# Nanobody mutations at the surface of a helix-turn-helix regulator

The target was a helix-turn-helix transcriptional regulator from Mycobacteriales, possibly one domain of the full protein. The site comprised two helical stretches and neighboring loops. All structures and binding effects described here were computed, not measured.

Target sequence: MTIKKAQLGRVDVRRFNIEEVAGIIGTSPSAVREMHKYGRGPVMYLLGKRLVCDEADLVAWVDRQKAKTARGELADQFRDPAEIDGAA

Starting nanobody (VHH) sequence: QVQLQESGGGLVQPGGSLRLSCAASGRTISTDNMSWFRQAPGKEREFVAVAPGLGGGPFYADSVQGRFTVSRDDAKNTVYLQMNSLKPEDTAVYYCAIFIVPTTSGIAAYWGQGTQVTVSA

Structure prediction before any mutation:
């Protein structure tokens, strides 16, 4: 049996629920829900009744936090110019 | 090669206390978000607490806030969950987890084997 249609329909796309997102980014599930409510968190969407976050979108959100807030040696090259001006 | 080993579970009466430990090896955890999750029979695994590696916490699920305390001892590469005022609904297998968020390659998750906590009269 080389290929089945059902196996071709299965995609190994890691999705995280709110509770997993909370553990990953180091906060509570209620804080994740609040971030989503106000458009500040990682991209999340409803899949049926469940609010979910694709792995790529979570990684992208982490990268944006780095771009906004990074400090340390040579970190300014990664920060948004508007954030640098506001922080000075 | 990252391994997590939970210990400290057991049988306890309602109102009692237990302290869980999660010892990590193969990785220094001082900057990692170290989480506790639990799973009761017939239920989905749920978040309990997180000890963030870079400050800002700890944070708790609403159901355990005020009763559970997570802490870390980075010198021992270990995270703890102190559980006080235990209730029958706290009965579950408790898991320790590390989530590692690389900048470009995705998220690695490491889970311990779990330790059983049973709260019954």
């Amino acid at each position: 049996m080389t290929i089945k249609k059902a196996q071709l329909g299965r995609v190994d796309v890691r999705r995280f629920n709110i509770e997993e997102v909370a553990g990953i980014i180091g906060t509570s599930p209620s804080a994740v829900r609040e971030m989503h409510k106000y458009g500040r968190g990682p991209v999340m969407y409803l899949l049926g009744k469940r609010l979910v976050c694709d792995e790529a979108d979570l990684v992208a959100w982490v990268d944006r936090q780095k771009a906004k807030t990074a400090r340390g040696e040579l970190a300014d090259q990664f920060r948004d110019p508007a954030e640098i001006d506001g922080a000075a | 090669q990252v391994q997590l080993q939970e210990s400290g579970g057991g049988l306890v009466q309602p109102g009692g206390s237990l302290r869980l430990s999660c010892a990590a090896s193969g990785r220094t955890i001082s900057t990692d978000n170290m989480s506790w999750f639990r799973q009761a029979p017939g239920k989905e695994r749920e978040f309990v607490a997180v000890a963030p590696g870079l400050g800002g916490g700890p944070f708790y699920a609403d159901s355990v806030q005020g009763r559970f305390t997570v802490s870390r001892d980075d010198a021992k590469n270990t995270v703890y969950l102190q559980m006080n005022s235990l209730k029958p609904e706290d009965t579950a297998v408790y898991y320790c987890a590390i989530f590692i968020v690389p900048t470009t390659s995705g998220i690695a998750a490491y889970w311990g084997q779990g330790t059983q906590v049973t709260v019954s009269a």

Numbering is sequential along each chain, and residues belong to the binder unless assigned to the target. Initially, framework Phe37 and Phe47 lay against the helix bearing target Glu19, while Val50 and Phe59 of CDR2 covered the loop around target Gly26 and Thr27. In CDR3, Phe99 met target Gly23 and Ile24, Val101 met target Val62, and Ile107 sat among target Phe16, Ile24, Glu55, Leu58 and Val59. Each candidate was built on the best design so far.

## The Gly26 loop and the CDR3 periphery

The Asn33Pro, Pro52Asn and Thr103Arg variant was predicted to bind more tightly than the starting design and was carried forward. In CDR1, Pro33 stayed against target Gly26 but lost the hydrogen bond to the target Ile24 backbone. Asn52 in CDR2 had no steady contact, and Arg103 in CDR3 only grazed target Asp63 and Lys66. The benefit may have been indirect, since Leu54 gained a backbone hydrogen bond with target Gly26, and Phe37 and Phe47 packed more extensively.

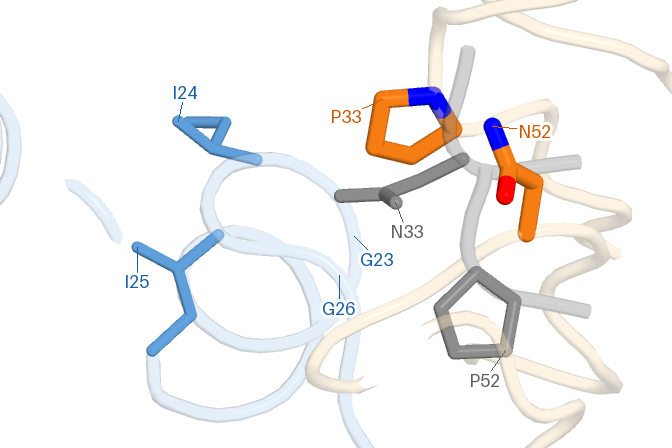
Asn33Pro and Pro52Asn near target Gly23 to Gly26, with old side chains gray, new ones orange and target residues blue. These views use one predicted model apiece and draw its polar contacts as dashes; the text goes by what most predictions agree on, which may be fewer bonds.

Ser35Ala and Leu54Thr made a likely poorer binder than the best design so far and were dropped. Ala35 in CDR1 lacked the hydroxyl that had bonded to the target Gly23 backbone. Thr54 in CDR2 lost leucine's packing on target Ile25 and Thr27 and its backbone bond with target Gly26. The pose shifted, and Asn52 gained a hydrogen bond to target Gly26, apparently without compensating.

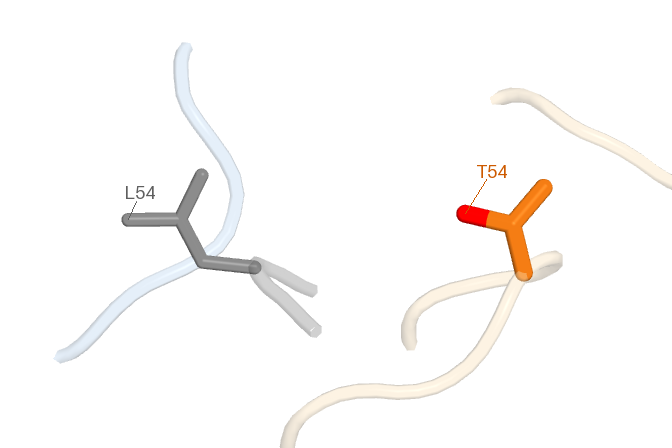
Leu54Thr, with the old binder laid onto the new pose.

Leu54Gly, Pro102Ser and Ala109Asp produced tighter predicted binding than the best design so far and were retained. Removing Leu54 again came with a shifted pose and the Asn52 bond to target Gly26. This time CDR3 also gained salt bridges, from Asp109 to target Arg14 and from Arg103 to target Asp63, while Ser102 merely brushed target Val59. These charge pairs plausibly outweighed the lost leucine contacts.

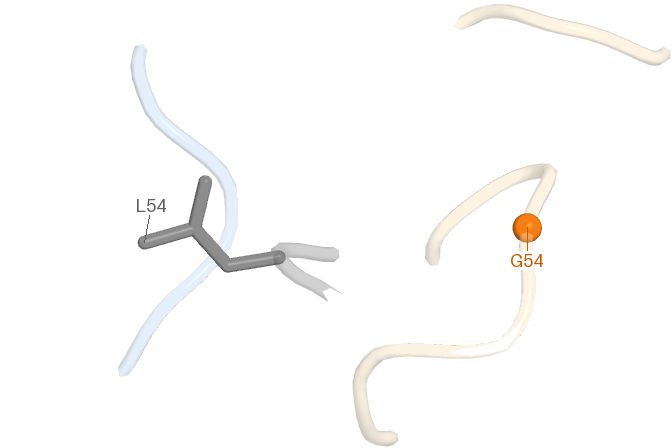
Leu54Gly, with the old binder laid onto the new pose.

The Asn52Pro, Arg103Thr and Asp109Ala variant, which restored three starting residues, was predicted to bind much less tightly than the best design so far. Proline could not donate the hydrogen bond to target Gly26, and both CDR3 salt bridges disappeared, although Thr103 packed against target Val59 and Asp63. Framework Glu46 also approached the like-charged target Glu19. The three polar contacts appeared valuable as a set, and the candidate was discarded.

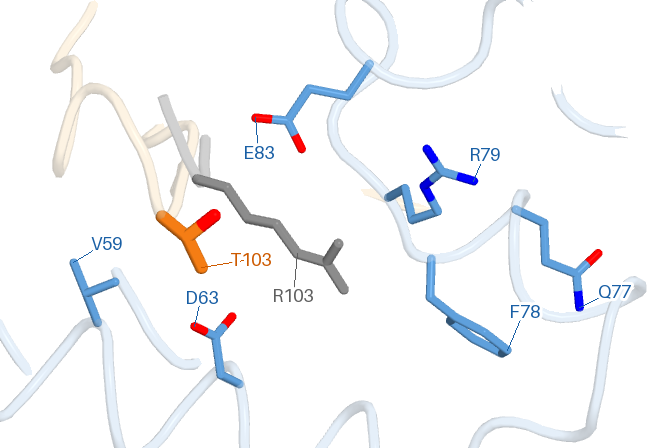
Arg103Thr beside target Val59, Asp63 and Gln77 to Arg79.

## The helical faces and adjoining loops

Phe99Leu and Ser102Asp gave a likely poorer binder than the best design so far and were not kept. Leu99 still packed on target Gly23 and Ile24, while Asp102 lost serine's marginal contact with target Val59. These small differences did not explain the result, though a flat aromatic ring may cover the exposed helix at a glycine better than leucine does.

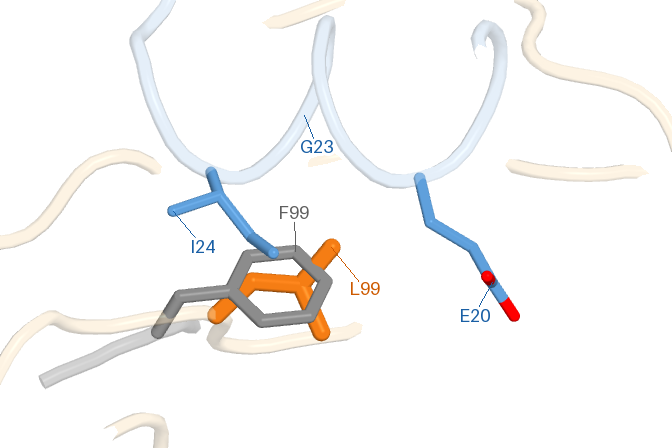
Phe99Leu beside target Glu20, Gly23 and Ile24.

Val50Asn, Ser102Lys and Ser105Gly produced far looser predicted binding than the best design so far and were rejected. Asn50 hydrogen-bonded to the target Ala22 backbone but lost valine's packing on target Thr27. Lys102 found no steady partner, and Gly105 only skimmed target Val59. The Arg103 salt bridge and some framework packing also vanished, so one new hydrogen bond seemed a poor exchange.

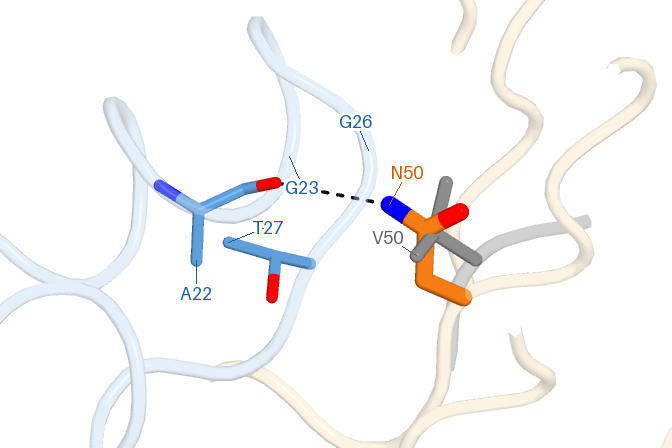
Val50Asn among target Ala22, Gly23, Gly26 and Thr27.

The Arg103Phe and Gly106Arg variant was predicted to bind less tightly than the best design so far and was set aside. Phe103 lost the salt bridge to target Asp63 and made no lasting contact, while Arg106 formed a bridge to target Glu55. The two bridges may not have been equivalent, or the CDR3 loop may have needed glycine's flexibility at 106.

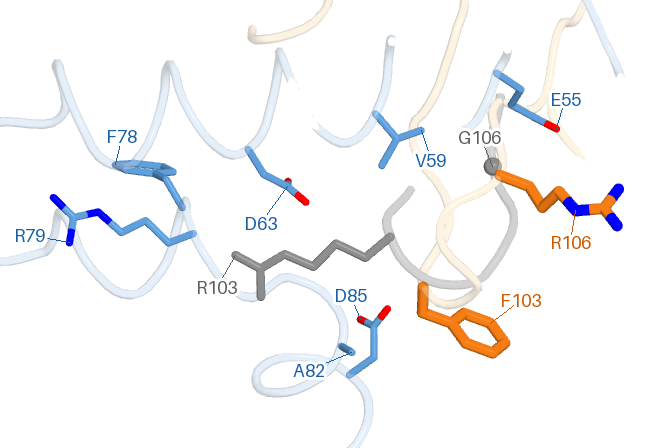
Arg103Phe and Gly106Arg near target Glu55, Val59 and Asp63.

Ser35Tyr, Ser102Asn and Ser105Ile made what was predicted to be a much poorer binder than the best design so far, and were discarded. The complex could not be modelled reliably. Ser35 had been hydrogen-bonded to the target Gly23 backbone, so a bulky tyrosine may not have fitted. The two CDR3 serines had made little or no contact, though their replacement could have altered the loop.

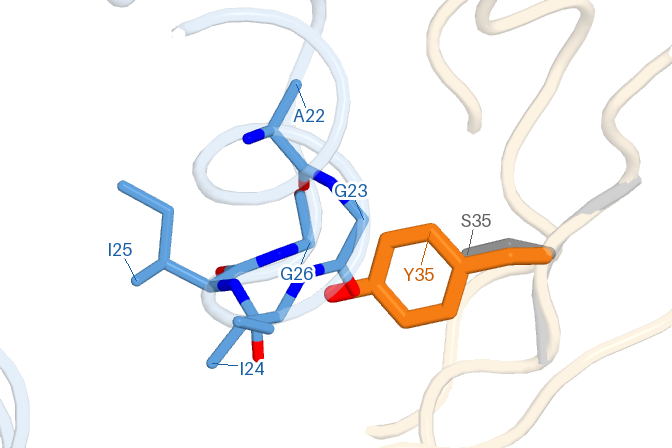
Ser35Tyr near target Ala22 to Gly26, with the variant laid onto the earlier design's pose.

Asn52Thr, Phe59Arg and Asp109Tyr gave far looser predicted binding than the best design so far and were dropped. The shorter Thr52 touched target Gly26 without hydrogen-bonding to it. Arg59 kept contact with target Thr27 and Ser28 but not with target Gly26, and neutral Tyr109 lost the bridge to target Arg14. The pose shifted, consistent with a loosened hold on both loops.

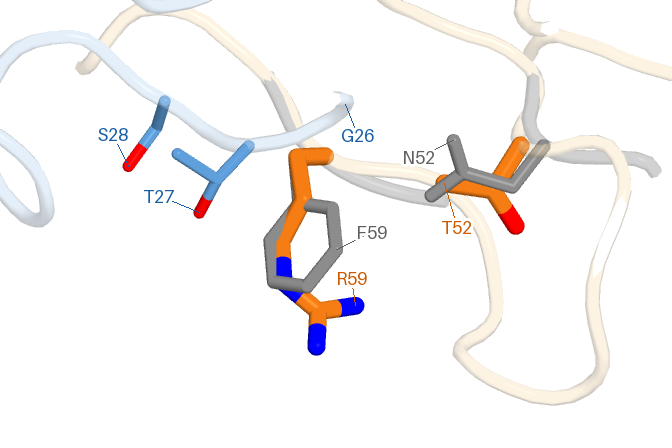
Phe59Arg and Asn52Thr at target Gly26, Thr27 and Ser28, with the old binder laid onto the new pose.

The Val101Asp, Arg103Phe and Asp109Met variant was predicted to bind much less tightly than the best design so far and was rejected. No dependable pose emerged. The mutations removed the charges that had paired with target Asp63 and Arg14 and put a carboxylate where valine had packed on target Val59 and Val62, probably mismatching CDR3 at all three sites.

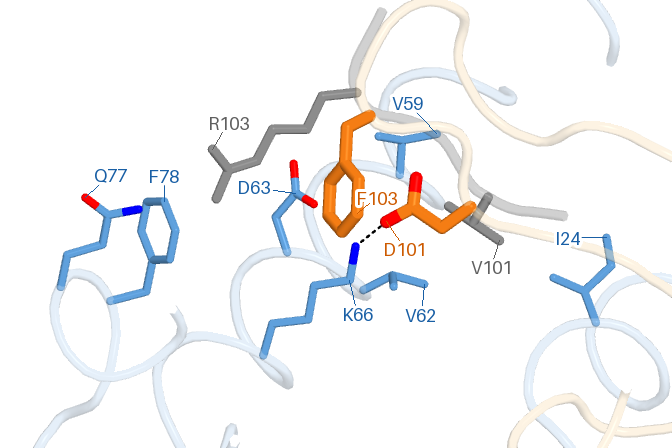
Val101Asp and Arg103Phe near target Val59, Val62, Asp63 and Lys66.

Phe99Ile and Ser102Ile yielded a likely much poorer binder than the best design so far and were not retained. Ile99 reached target Ile24 but no longer target Gly23, Ile102 made no steady contact, and the Arg103 salt bridge was lost. As with leucine, hydrophobicity alone seemed insufficient at 99, although position 102 had changed in both candidates.

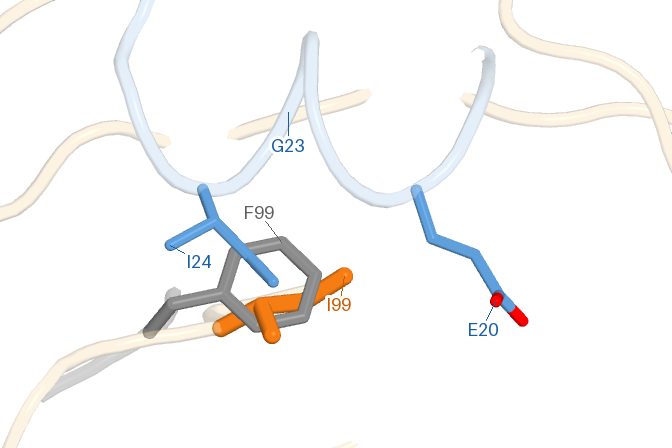
Phe99Ile beside target Glu20, Gly23 and Ile24.

Pro33Glu, Phe59Tyr and Ser102Ala produced far looser predicted binding than the best design so far and were discarded. The binder's placement was uncertain, leaving the cause unresolved. Pro33 and Phe59 had both rested on target Gly26, where a new charge or hydroxyl might have been hard to accommodate. Ser102 had been peripheral.

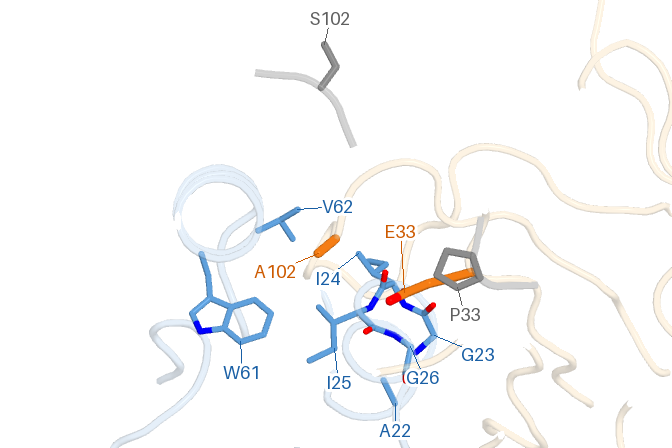
Pro33Glu and Ser102Ala with target Ala22 to Gly26, Trp61 and Val62, the variant laid onto the earlier design's pose.

The Pro33Tyr, Asn52His and Arg103Trp variant was predicted to bind much less tightly than the best design so far and was dropped. It also lacked a reliable pose. Larger rings replaced two compact residues beside target Gly26, possibly crowding that loop, and tryptophan offered no charge to pair with target Asp63.

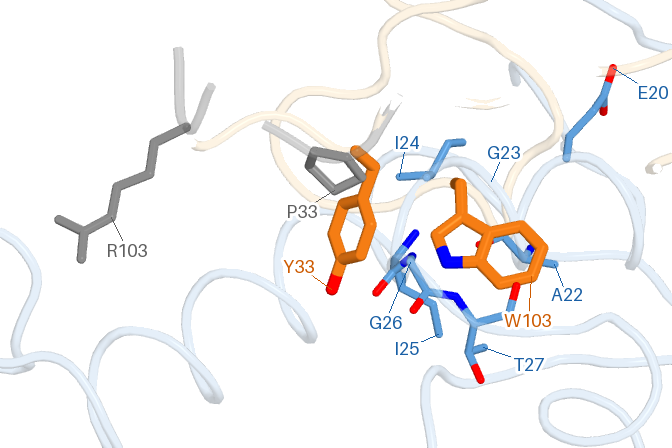
Pro33Tyr and Arg103Trp with target Glu20 and Ala22 to Thr27, the variant laid onto the earlier design's pose.

Phe99Ser, Val101Glu and Asp109Glu made a likely much poorer binder than the best design so far and were rejected. No trustworthy complex was obtained. Polar side chains replaced those covering target Gly23, Ile24, Val59 and Val62, probably undoing the hydrophobic packing. Glu109 preserved the charge that had faced target Arg14, but its own effect could not be separated.

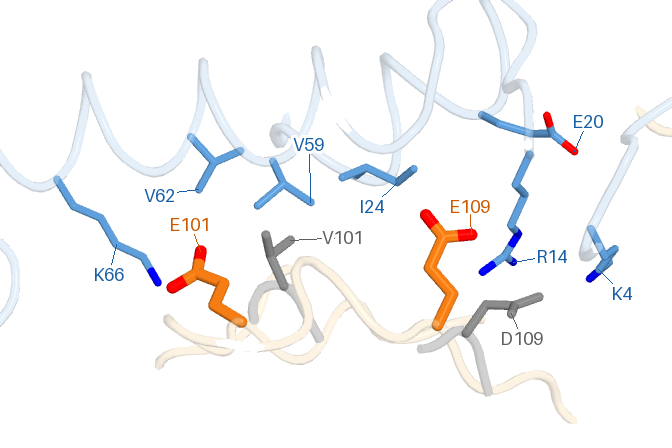
Val101Glu and Asp109Glu near target Arg14, Val59, Val62 and Lys66.

## CDR2 and CDR3 in and around the contact surface

Pro58Thr and Ala108Ser produced tighter predicted binding than the best design so far and were carried forward. Neither position contacted the target steadily before or after, so contacts did not account for the gain. The mutations adjoined Phe59 in CDR2 and Ile107 and Asp109 in CDR3, and may have influenced how those residues were presented.

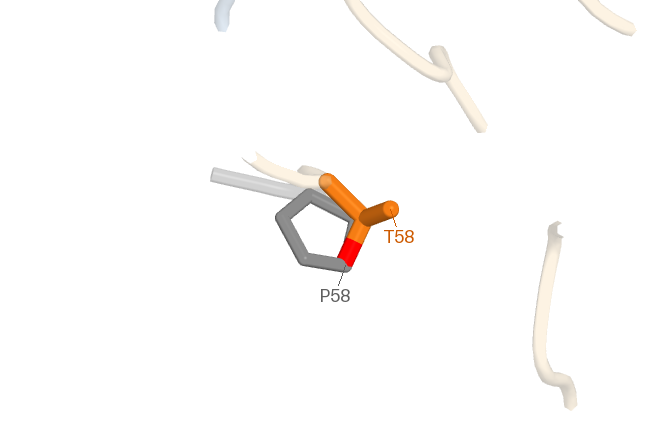
Pro58Thr, with no target residue close enough to be drawn.

The Val101Asp and Ser102Gln variant was predicted to bind much less tightly than the best design so far and was discarded. Asp101 formed a salt bridge with target Lys66, but it gave up packing on target Val59 and Val62 and lay near the like-charged target Asp63. Gln102 had no steady contact, and Ile107 lost its packing on target Glu55, although Ser35 regained a bond to target Gly23. Together with the earlier acidic substitutions, this suggested that position 101 needed a nonpolar side chain.

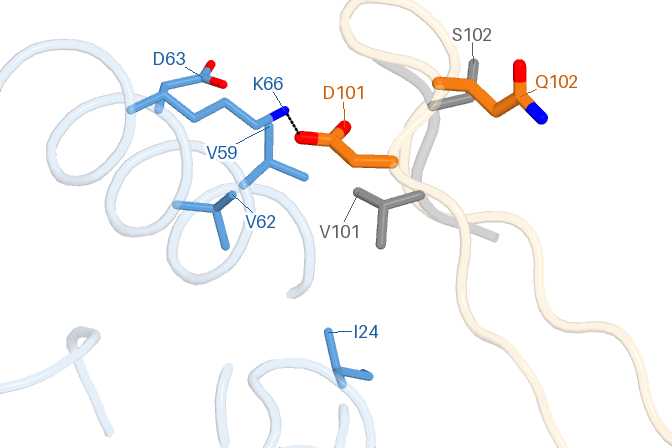
Val101Asp and Ser102Gln near target Val59, Val62, Asp63 and Lys66.

Asn52Gly, Phe59Trp and Phe99Tyr gave a likely poorer binder than the best design so far and were not kept. Gly52 lost contact with target Gly26, whose backbone instead accepted a hydrogen bond from Trp59. Tyr99 preserved the packing on target Gly23 and Ile24, but Phe37 and Phe47 each lost some of theirs. Keeping aromatic rings and a bond to the loop may have limited the cost.

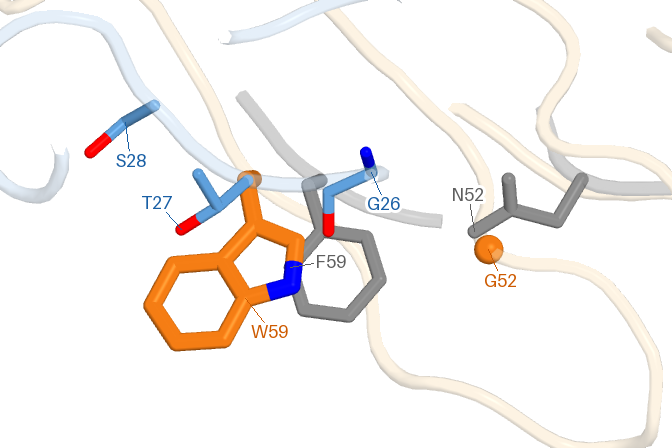
Phe59Trp and Asn52Gly at target Gly26, Thr27 and Ser28.

Asn52Asp, Phe99Pro and Gly106Ser produced far looser predicted binding than the best design so far and were rejected. The model gave no reliable pose. Aspartate lacked the amide donor that had bonded to target Gly26, and proline removed the ring covering target Gly23 and Ile24. Proline at 99 and serine at 106, where glycine had grazed target Glu55 and Val59, may also have constrained CDR3.

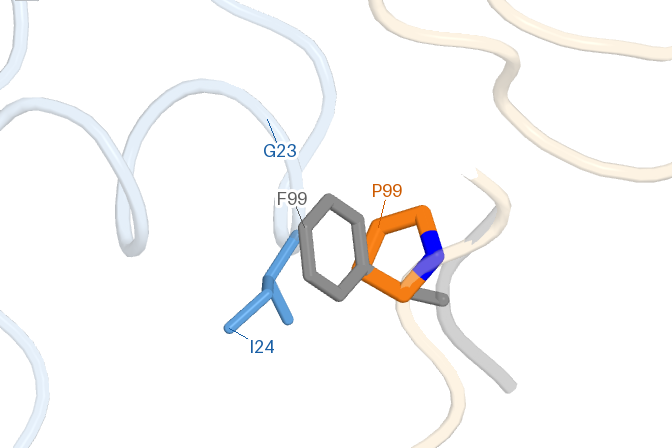
Phe99Pro near target Gly23 and Ile24, with the variant laid onto the earlier design's pose.

## The resulting interface

The best design overall carried Asn33Pro, Pro52Asn, Leu54Gly, Pro58Thr, Pro102Ser, Thr103Arg, Ala108Ser and Ala109Asp. It was predicted to bind far better than the starting nanobody, and its interface was modelled with confidence.

Final sequence: QVQLQESGGGLVQPGGSLRLSCAASGRTISTDPMSWFRQAPGKEREFVAVANGGGGGTFYADSVQGRFTVSRDDAKNTVYLQMNSLKPEDTAVYYCAIFIVSRTSGISDYWGQGTQVTVSA

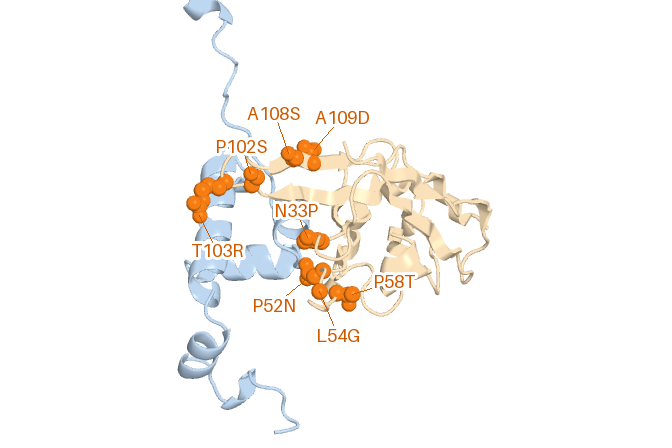
The final complex, with the target pale blue, the binder pale orange and side chains that differ from the start as orange spheres.

The predictions favored a hydrophobic core that followed the target's helices and loop closely: Phe99 over target Gly23 and Ile24, Val101 on target Val59 and Val62, and Val50 and Phe59 against target Gly26 and Thr27. Phe37 and Phe47 covered the helix around target Glu19, and Ile107 combined nonpolar packing with backbone hydrogen bonds to target Arg14 and Glu55. These last three were never mutated, so their importance rested on contacts alone.

Around this core, the predictions favored an asparagine donor at 52 for the target Gly26 backbone, arginine at 103 for target Asp63 and aspartate at 109 for target Arg14. Because mutations were always combined, these preferences remained inferences. The substitutions to avoid appeared to be acids at 101, loss of the aromatic ring at 99, bulky residues at 33 and 35, and any that gained a hydrogen bond or salt bridge at the expense of core packing.